Nanobody variants against bacterial mannose-6-phosphate isomerase

Target, bacterial mannose-6-phosphate isomerase: MQRVVVANQARFAAEKMQKVPLFESGRFFCDLYCLAPGQSQRVHSHAESDKVYYVLSGRATIQVGGEVDEVDAGIAVLAPAGLAHGVDNRTAGPVTLLVFMAPRPEHG

Starting nanobody, numbered sequentially along the chain: QLQLVESGGGLVQAGGSLRLSCTASGSAYLMGWFRQGPGKEREFVAVIDWDLGETYYVDSVKGRFTISRDNAKNTLYLQMNSLKSEDTAVYYCAAKGPGFGARMYWGKGTRVTVSS

Co-folded model of the target and the binder:
């Protein structure tokens, strides 16, 4: 079986948020997002792929479509295909999220 | 437009102390300090949640640096103790603006040089 100790994979950089690949296949990927205080993932969309944000630690501010909410650890949020979405760390502590996306966006 | 003015930098011997200050023209939700050493990328140093007072430090400064605030003076502080040559950098005050994904506002920086 393929497995990782997710807590050991977290890494942070001052310049920008970090995405740590955990698993992927031809059908999906699963990353760990690591946001130091004040970092964000810019708002964007995927026409044909659904994304799930699961907050592992800290409190993330998440946008999906026109909605923005504070999301505590232990809560998952669906960003359906076609809707704008992003993540902002507005707290003094680090934020980590487990992120799934399926299907994988085409790379050509 | 939030304006940030740093002061307190200078030359200090290793083992010494300095206190940096940053005066803000208005309130910020999240304020902190970053630094950029010679030949290095900008590094996060410390941050404070302005309302709650929660703090976070990069590991390399824990136990040596203390971030604090004075609400009446709208001023952020960084007390730097037990300074090492590795702490030599330009130190920047930063503040998070309101709104989702808002950009950071930055001061012009204050230079700290630690001689051995």
């Amino acid at each position: 079986m393929q497995r990782v100790v997710v807590a050991n994979q977290a890494r942070f950089a001052a310049e920008k948020m970090q995405k740590v690949p955990l698993f992927e296949s031809g059908r999906f990927f699963c990353d760990l997002y690591c946001l130091a205080p004040g970092q964000s993932q810019r708002v964007h969309s995927h026409a044909e792929s659904d994304k799930v944000y699961y907050v592992l630690s800290g409190r993330a501010t998440i946008q999906v479509g026109g909605e923005v909410d504070e999301v505590d650890a232990g809560i998952a949020v669906l960003a359906p295909a076609g809707l704008a979405h992003g993540v902002d760390n507005r707290t003094a502590g680090p934020v980590t999220l487990l992120v799934f996306m399926a299907p994988r966006p085409e790379h050509g | 437009q939030l304006q940030l003015v740093e002061s307190g930098g200078g030359l200090v011997q290793a083992g010494g102390s300095l206190r940096l200050s940053c005066t803000a023209s208005g309130s910020a939700y999240l304020m902190g300090w970053f630094r950029q050493g010679p030949g290095k990328e900008r590094e996060f140093v410390a941050v404070i949640d302005w309302d709650l007072g929660e703090t976070y430090y990069v590991d390399s400064v824990k136990g040596r640096f203390t971030i604090s605030r004075d609400n009446a003076k709208n001023t952020l502080y960084l007390q730097m103790n037990s300074l090492k040559s590795e702490d030599t950098a330009v130190y920047y005050c930063a503040a998070k603006g309101p709104g989702f994904g808002a950009r950071m506002y930055w001061g012009k920086g204050t230079r700290v040089t630690v001689s051995s």

All structures and binding changes described here were computed rather than measured.

The first step was L52R in the binder, and the variant was predicted to bind tighter than the starting design. L52 had no stable partner, whereas the arginine formed a salt bridge with target E70. It also sat near the like-charged target R59, but binder E54 now paired with R59, probably offsetting that repulsion. Binder R42 and Y56 gained packing on target A14 and G93, respectively. This variant became the template for further mutations.

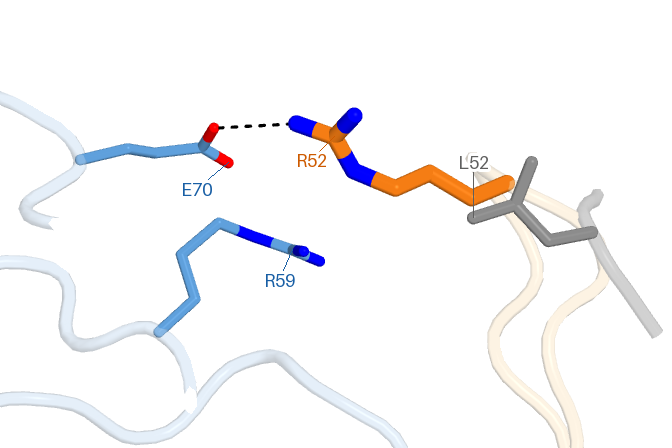
L52R near target R59 and E70, with the old side chain gray, the new one orange and target residues blue. Throughout, dashed lines are the polar contacts of just the one model drawn; the discussion ignores those that don't recur across predictions.

For G101P with A102G, the predicted binding outlook was strongly negative. Binder G101 had hydrogen-bonded to target D88 through its backbone. Proline, which has no amide hydrogen to donate, merely rested against target S40 and D88, while position 102 stayed marginal. Binder packing on target A14 also disappeared.

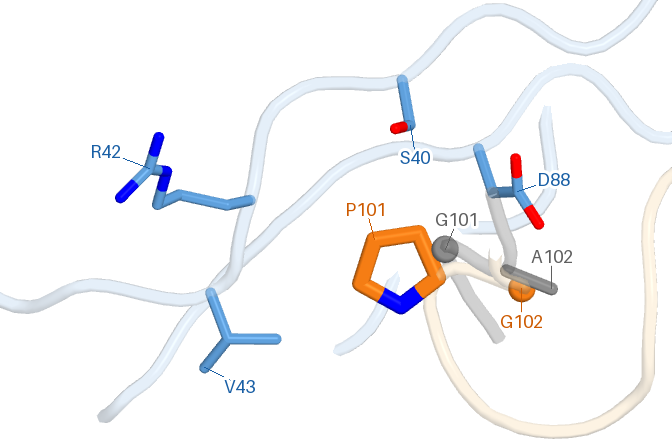
G101P and A102G with target S40, R42, V43 and D88.

With D49R and M104A present, the binder's hold was expected to loosen. Position 49 only grazed target R90 and A92 with either charge, while alanine gave up the methionine's packing on target G38. The salt bridges to target E70 and R59 went too, so the cost may have been spread across the interface.

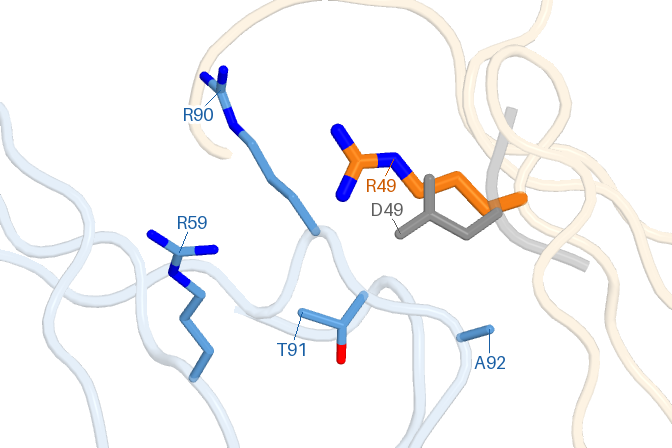
D49R with target R59, R90, T91 and A92.

D49R was then modeled with G101P, and the pair appeared to impair binding severely. No reliable bound arrangement emerged, so there were no new contacts to read, although proline again could not have donated the backbone hydrogen bond to target D88.

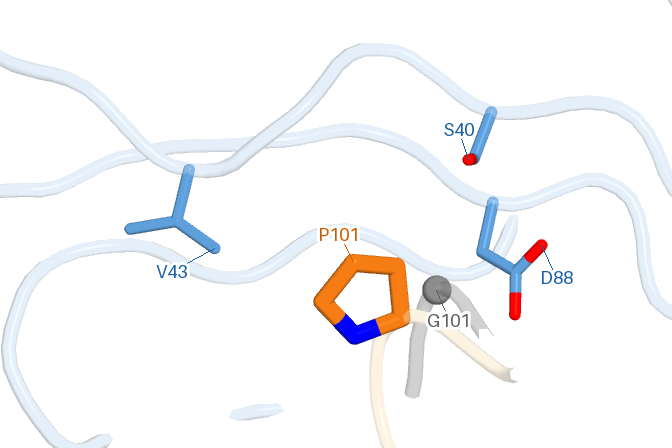
G101P with target S40, V43 and D88.

The variant with Y29F and L30Y was predicted to bind far more weakly than the template. F29 still lay against target R90, but Y30 kept none of the leucine's contacts with target P37, R90, T91 and A92, suggesting that the ring fitted poorly between those loops. The salt bridge to target E70 was also lost.

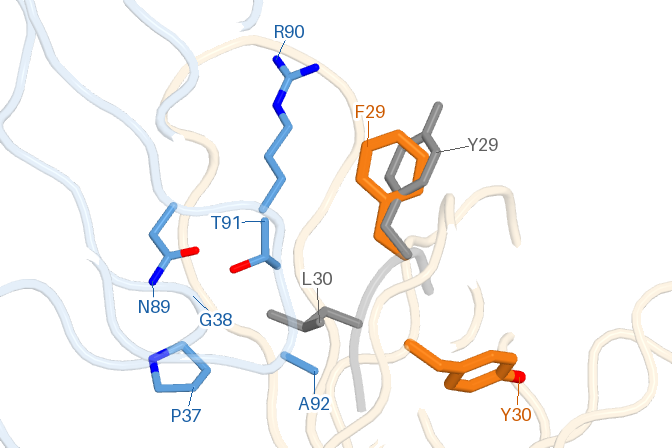
L30Y and Y29F with target P37, G38 and N89 through A92.

For G97I with G99A, the computed outlook was very poor, and the binder could not be placed with confidence. G97 had made no lasting contact, while the G99 backbone had hydrogen-bonded to target R90. Adding side chains may have distorted this glycine-rich binder loop.

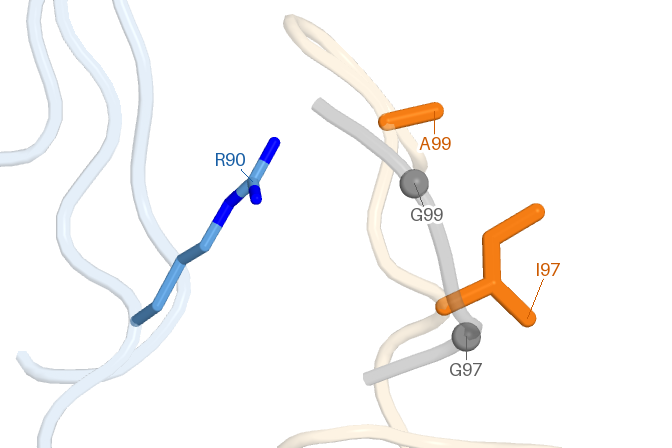
G99A and G97I with target R90.

With G101S alone, the predicted hold loosened greatly, leaving no dependable model of the complex. Serine retains an amide hydrogen and could in principle still bond to target D88. The position therefore seemed to need glycine itself, for either its small size or its backbone freedom.

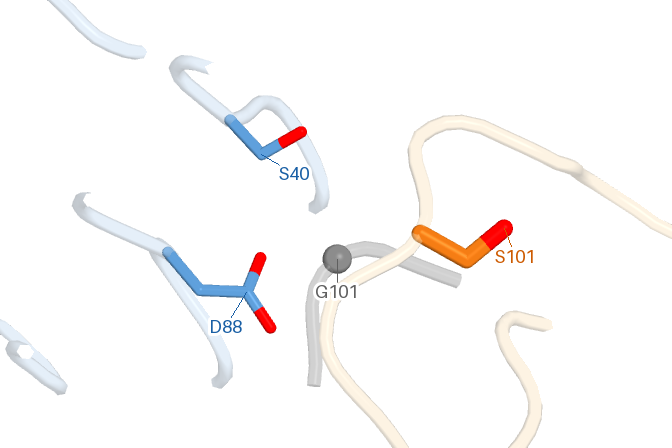
G101S with target S40 and D88.

The next step modeled Y29F with L30Q, which appeared to weaken binding sharply. F29 stayed on target R90, and Q30 exchanged the leucine's packing for hydrogen bonds to the backbone of target G38, R90 and T91. Those bonds may not have repaid the cost of stripping water from an amide. Binder E54 also lost its salt bridge to target R59.

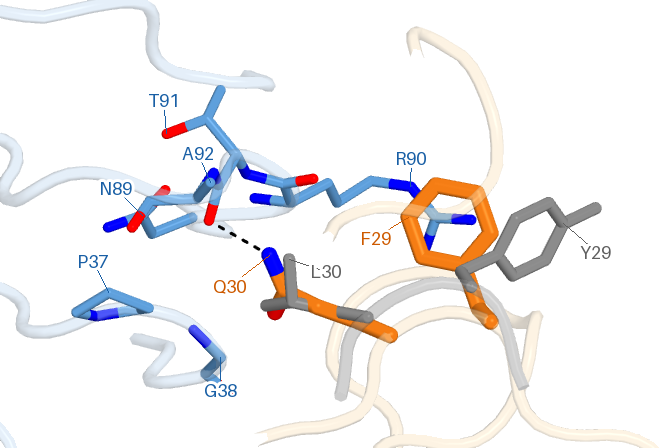
L30Q and Y29F with target P37, G38 and N89 through A92.

Against the template, the A102R variant was predicted to bind much more weakly, and its position on the target was uncertain. The alanine had only brushed target G38 and D88, so lost contacts explained little. A long, charged side chain may have disturbed the loop next to binder G101.

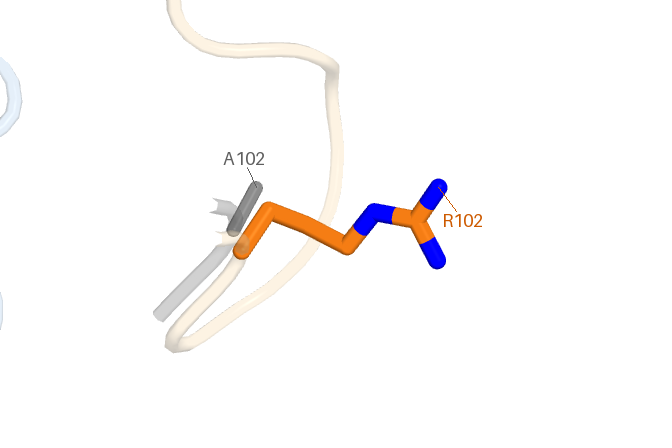
A102R, with no target residue near enough to be drawn.

For R52S with Y56V, the predicted outlook was negative. Serine was too short to keep the salt bridge to target E70, and valine touched only target A92, where the tyrosine had covered A92, G93 and P94. Binder E54 and G99 also lost their bonds to target R59 and R90, respectively.

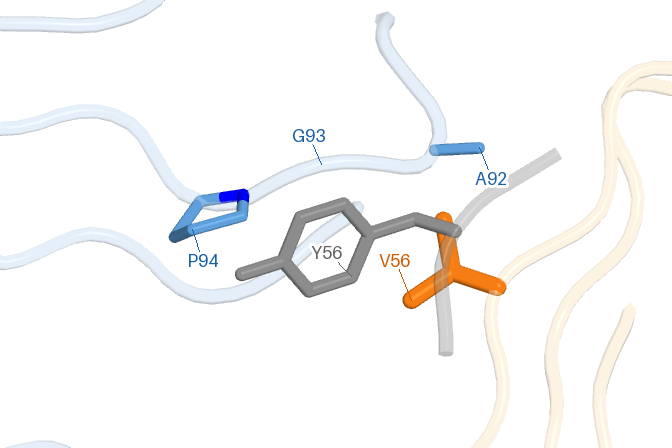
Y56V with target A92, G93 and P94.

Given L30D and G101A, the binder's grip was expected to slacken drastically, and no convincing complex was obtained. Aspartate put a charge where leucine had packed on target P37 and R90 through A92, and alanine added a methyl group beside the backbone bond to target D88. Either could have been responsible.

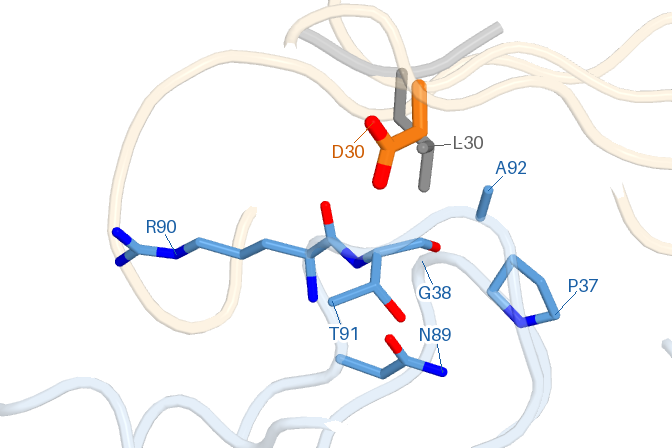
L30D with target P37, G38 and N89 through A92.

Modeled together, D49N and K96T appeared to enhance binding. The contacts did not readily explain this: N49 still only skimmed target R90 and A92, and T96 kept the packing on target G38 but lost the lysine's hydrogen bond there and its salt bridge to target D88. Binder W106 did gain contact with target A14, and shedding two charges may have made the surface cheaper to bury. Both mutations entered the template.

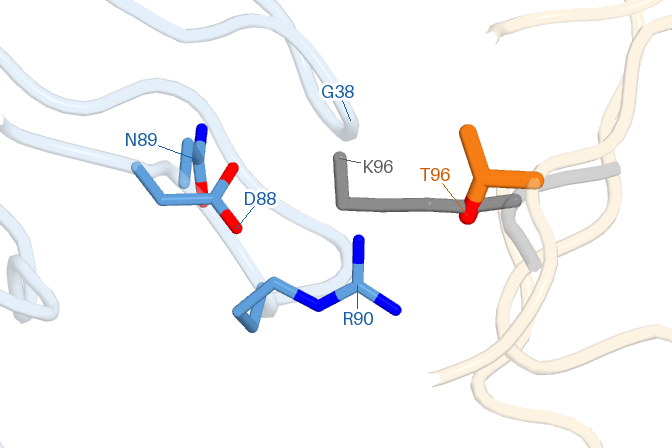
K96T with target G38, D88, N89 and R90.

The variant with P98Q and F100H was predicted to bind far more weakly than this new template, with no trustworthy placement. P98 had hardly touched target R90, but F100 had spread over target V43, T61, I62, Q63, G86, V87 and D88. A smaller, more polar ring probably suited that patch poorly, though removing the proline could also have relaxed the binder loop.

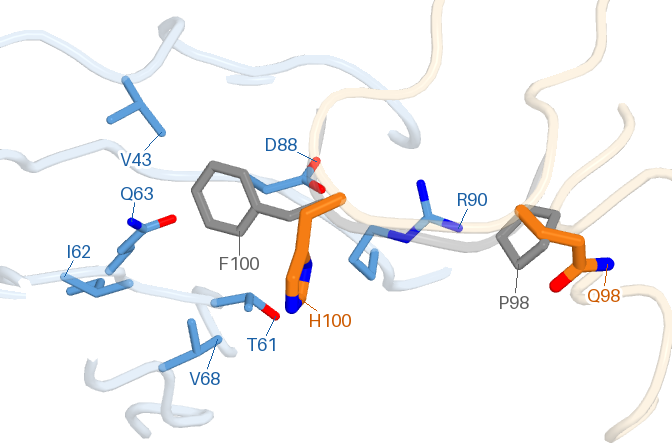
F100H and P98Q with target V43, T61, I62, Q63, V68, D88 and R90.

For Y29R with G101A, the computed outlook was strongly unfavorable. R29 still lay against target R90, now bringing two positive charges together. A101 kept the backbone bond to target D88, but binder F44 lost its packing on target A36 and P94. Repulsion and loss of the glycine were both plausible causes.

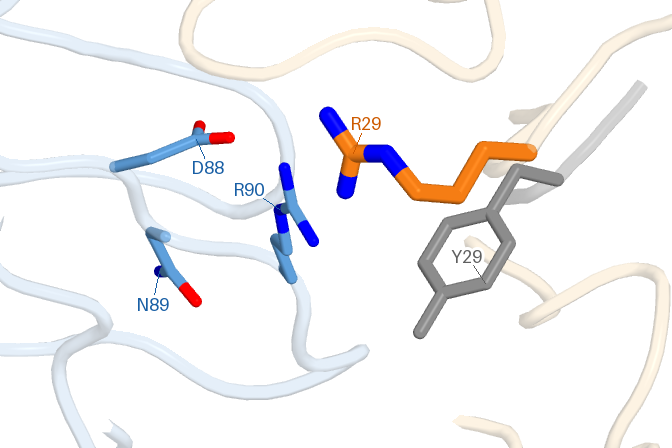
Y29R with target D88, N89 and R90.

With P98W and F100I in place, the hold was predicted to weaken greatly, and the bound geometry could not be trusted. Branched isoleucine probably could not reproduce the phenyl ring's flat coverage of the target strands around T61 and V87, while tryptophan added considerable bulk near target R90.

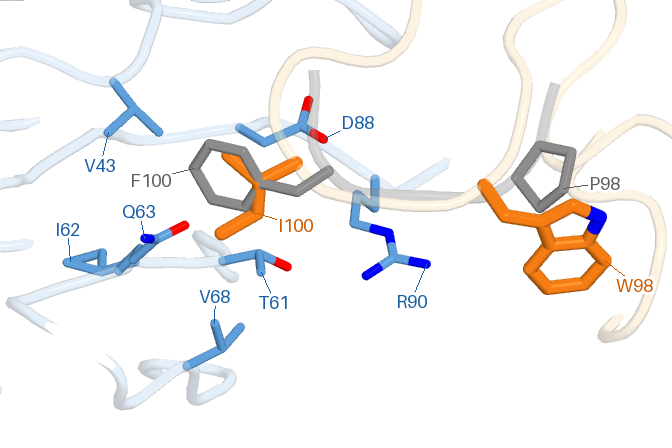
F100I and P98W with target V43, T61, I62, Q63, V68, D88 and R90.

T55A and F100W were modeled next and appeared to impair binding. Tryptophan covered the same target residues as phenylalanine, but binder G101 lost its bond to target D88 and binder M104 left target G38, as though the larger ring had displaced the loop. A55 gave up only a glancing contact with target A92.

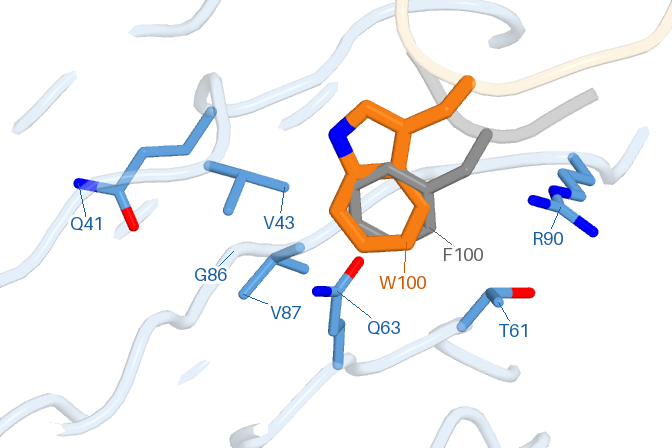
F100W with target Q41, V43, T61, Q63, G86, V87 and R90.

Relative to the template, E54I with G101R gave much weaker predicted binding and no well-defined complex. Binder E54 had been resting on target A92. Since even serine was poorly tolerated at 101, arginine beside target D88 was the likelier cause, though the two mutations were not separated.

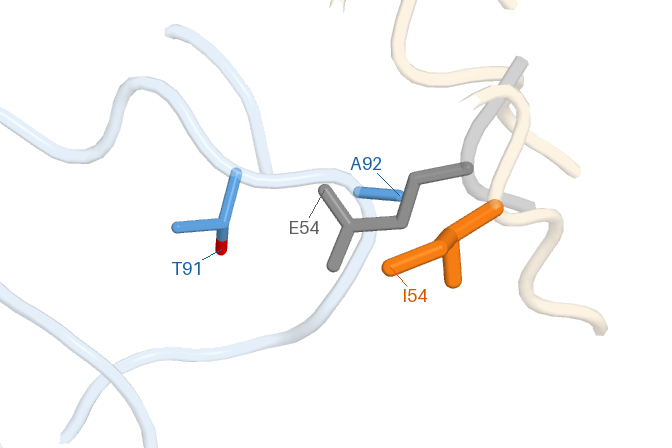
E54I with target T91 and A92.

For W50F with T55I, the predicted outlook was positive, and both were carried forward. Neither ring at 50 made a persistent target contact, and position 55 still only brushed target A92. The benefit was probably indirect, since binder N49 gained a hydrogen bond to the backbone of target R90 and binder F44 settled against target F12.

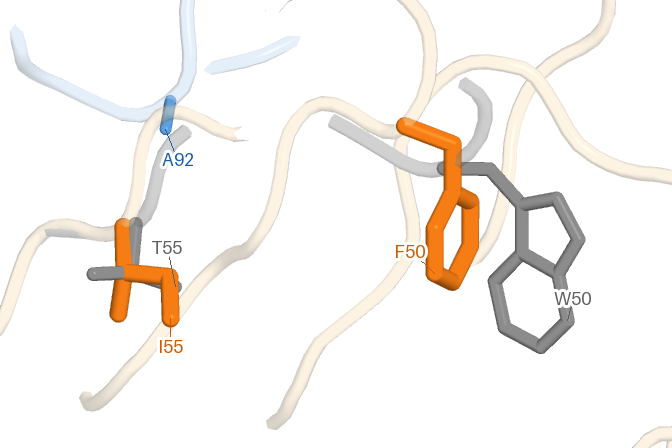
T55I and W50F with target A92.

With L30E and G101H present, the hold was expected to loosen severely, and no credible binding mode was found. Glutamate brought charge to the leucine's seat on target R90 and T91, while histidine replaced the glycine bonded to target D88. Both probably fitted badly, and the template was retained.

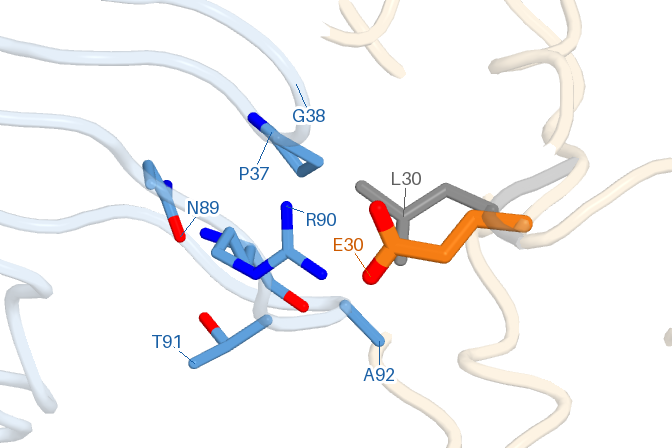
L30E, laid onto the template's pose, with target P37, G38 and N89 through A92.

The best design of the series carried D49N, W50F, L52R, T55I and K96T, and was predicted to bind far better than the start.

Its sequence: QLQLVESGGGLVQAGGSLRLSCTASGSAYLMGWFRQGPGKEREFVAVINFDRGEIYYVDSVKGRFTISRDNAKNTLYLQMNSLKSEDTAVYYCAATGPGFGARMYWGKGTRVTVSS

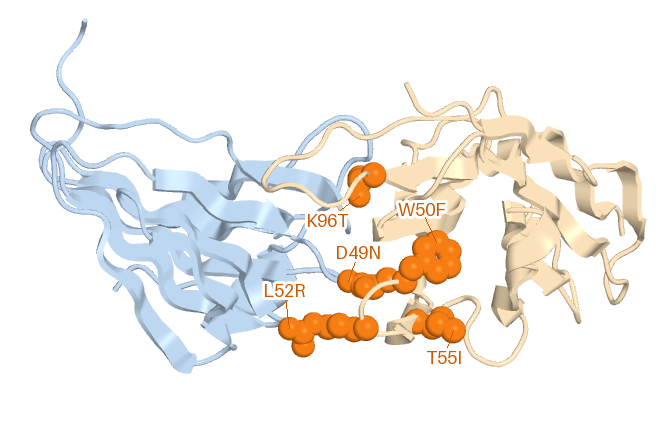
The whole final complex, with the target pale blue, the binder pale orange and side chains differing from the start as orange spheres.

The predictions favored a binder loop that laid F100 across the target strands around T61 and V87, with backbone hydrogen bonds from binder P98 and G99 to target R90 and from binder G101 to target D88. Single mutations supported keeping glycine at 101 and avoiding arginine at 102. Paired mutations suggested phenylalanine at 100 over histidine, isoleucine or tryptophan, leucine at 30 over polar, acidic or aromatic residues, and no positive charge at 29 beside target R90.

Around that core, the models favored arginine at binder 52 facing target E70, glutamate at 54 facing target R59, and aromatic packing from binder F44, Y56 and W106 on the target loops. They also preferred the neutral binder pair N49 and T96 to the original charged one, and F50 with I55 at the margin, although neither pair's benefit could be assigned to one member.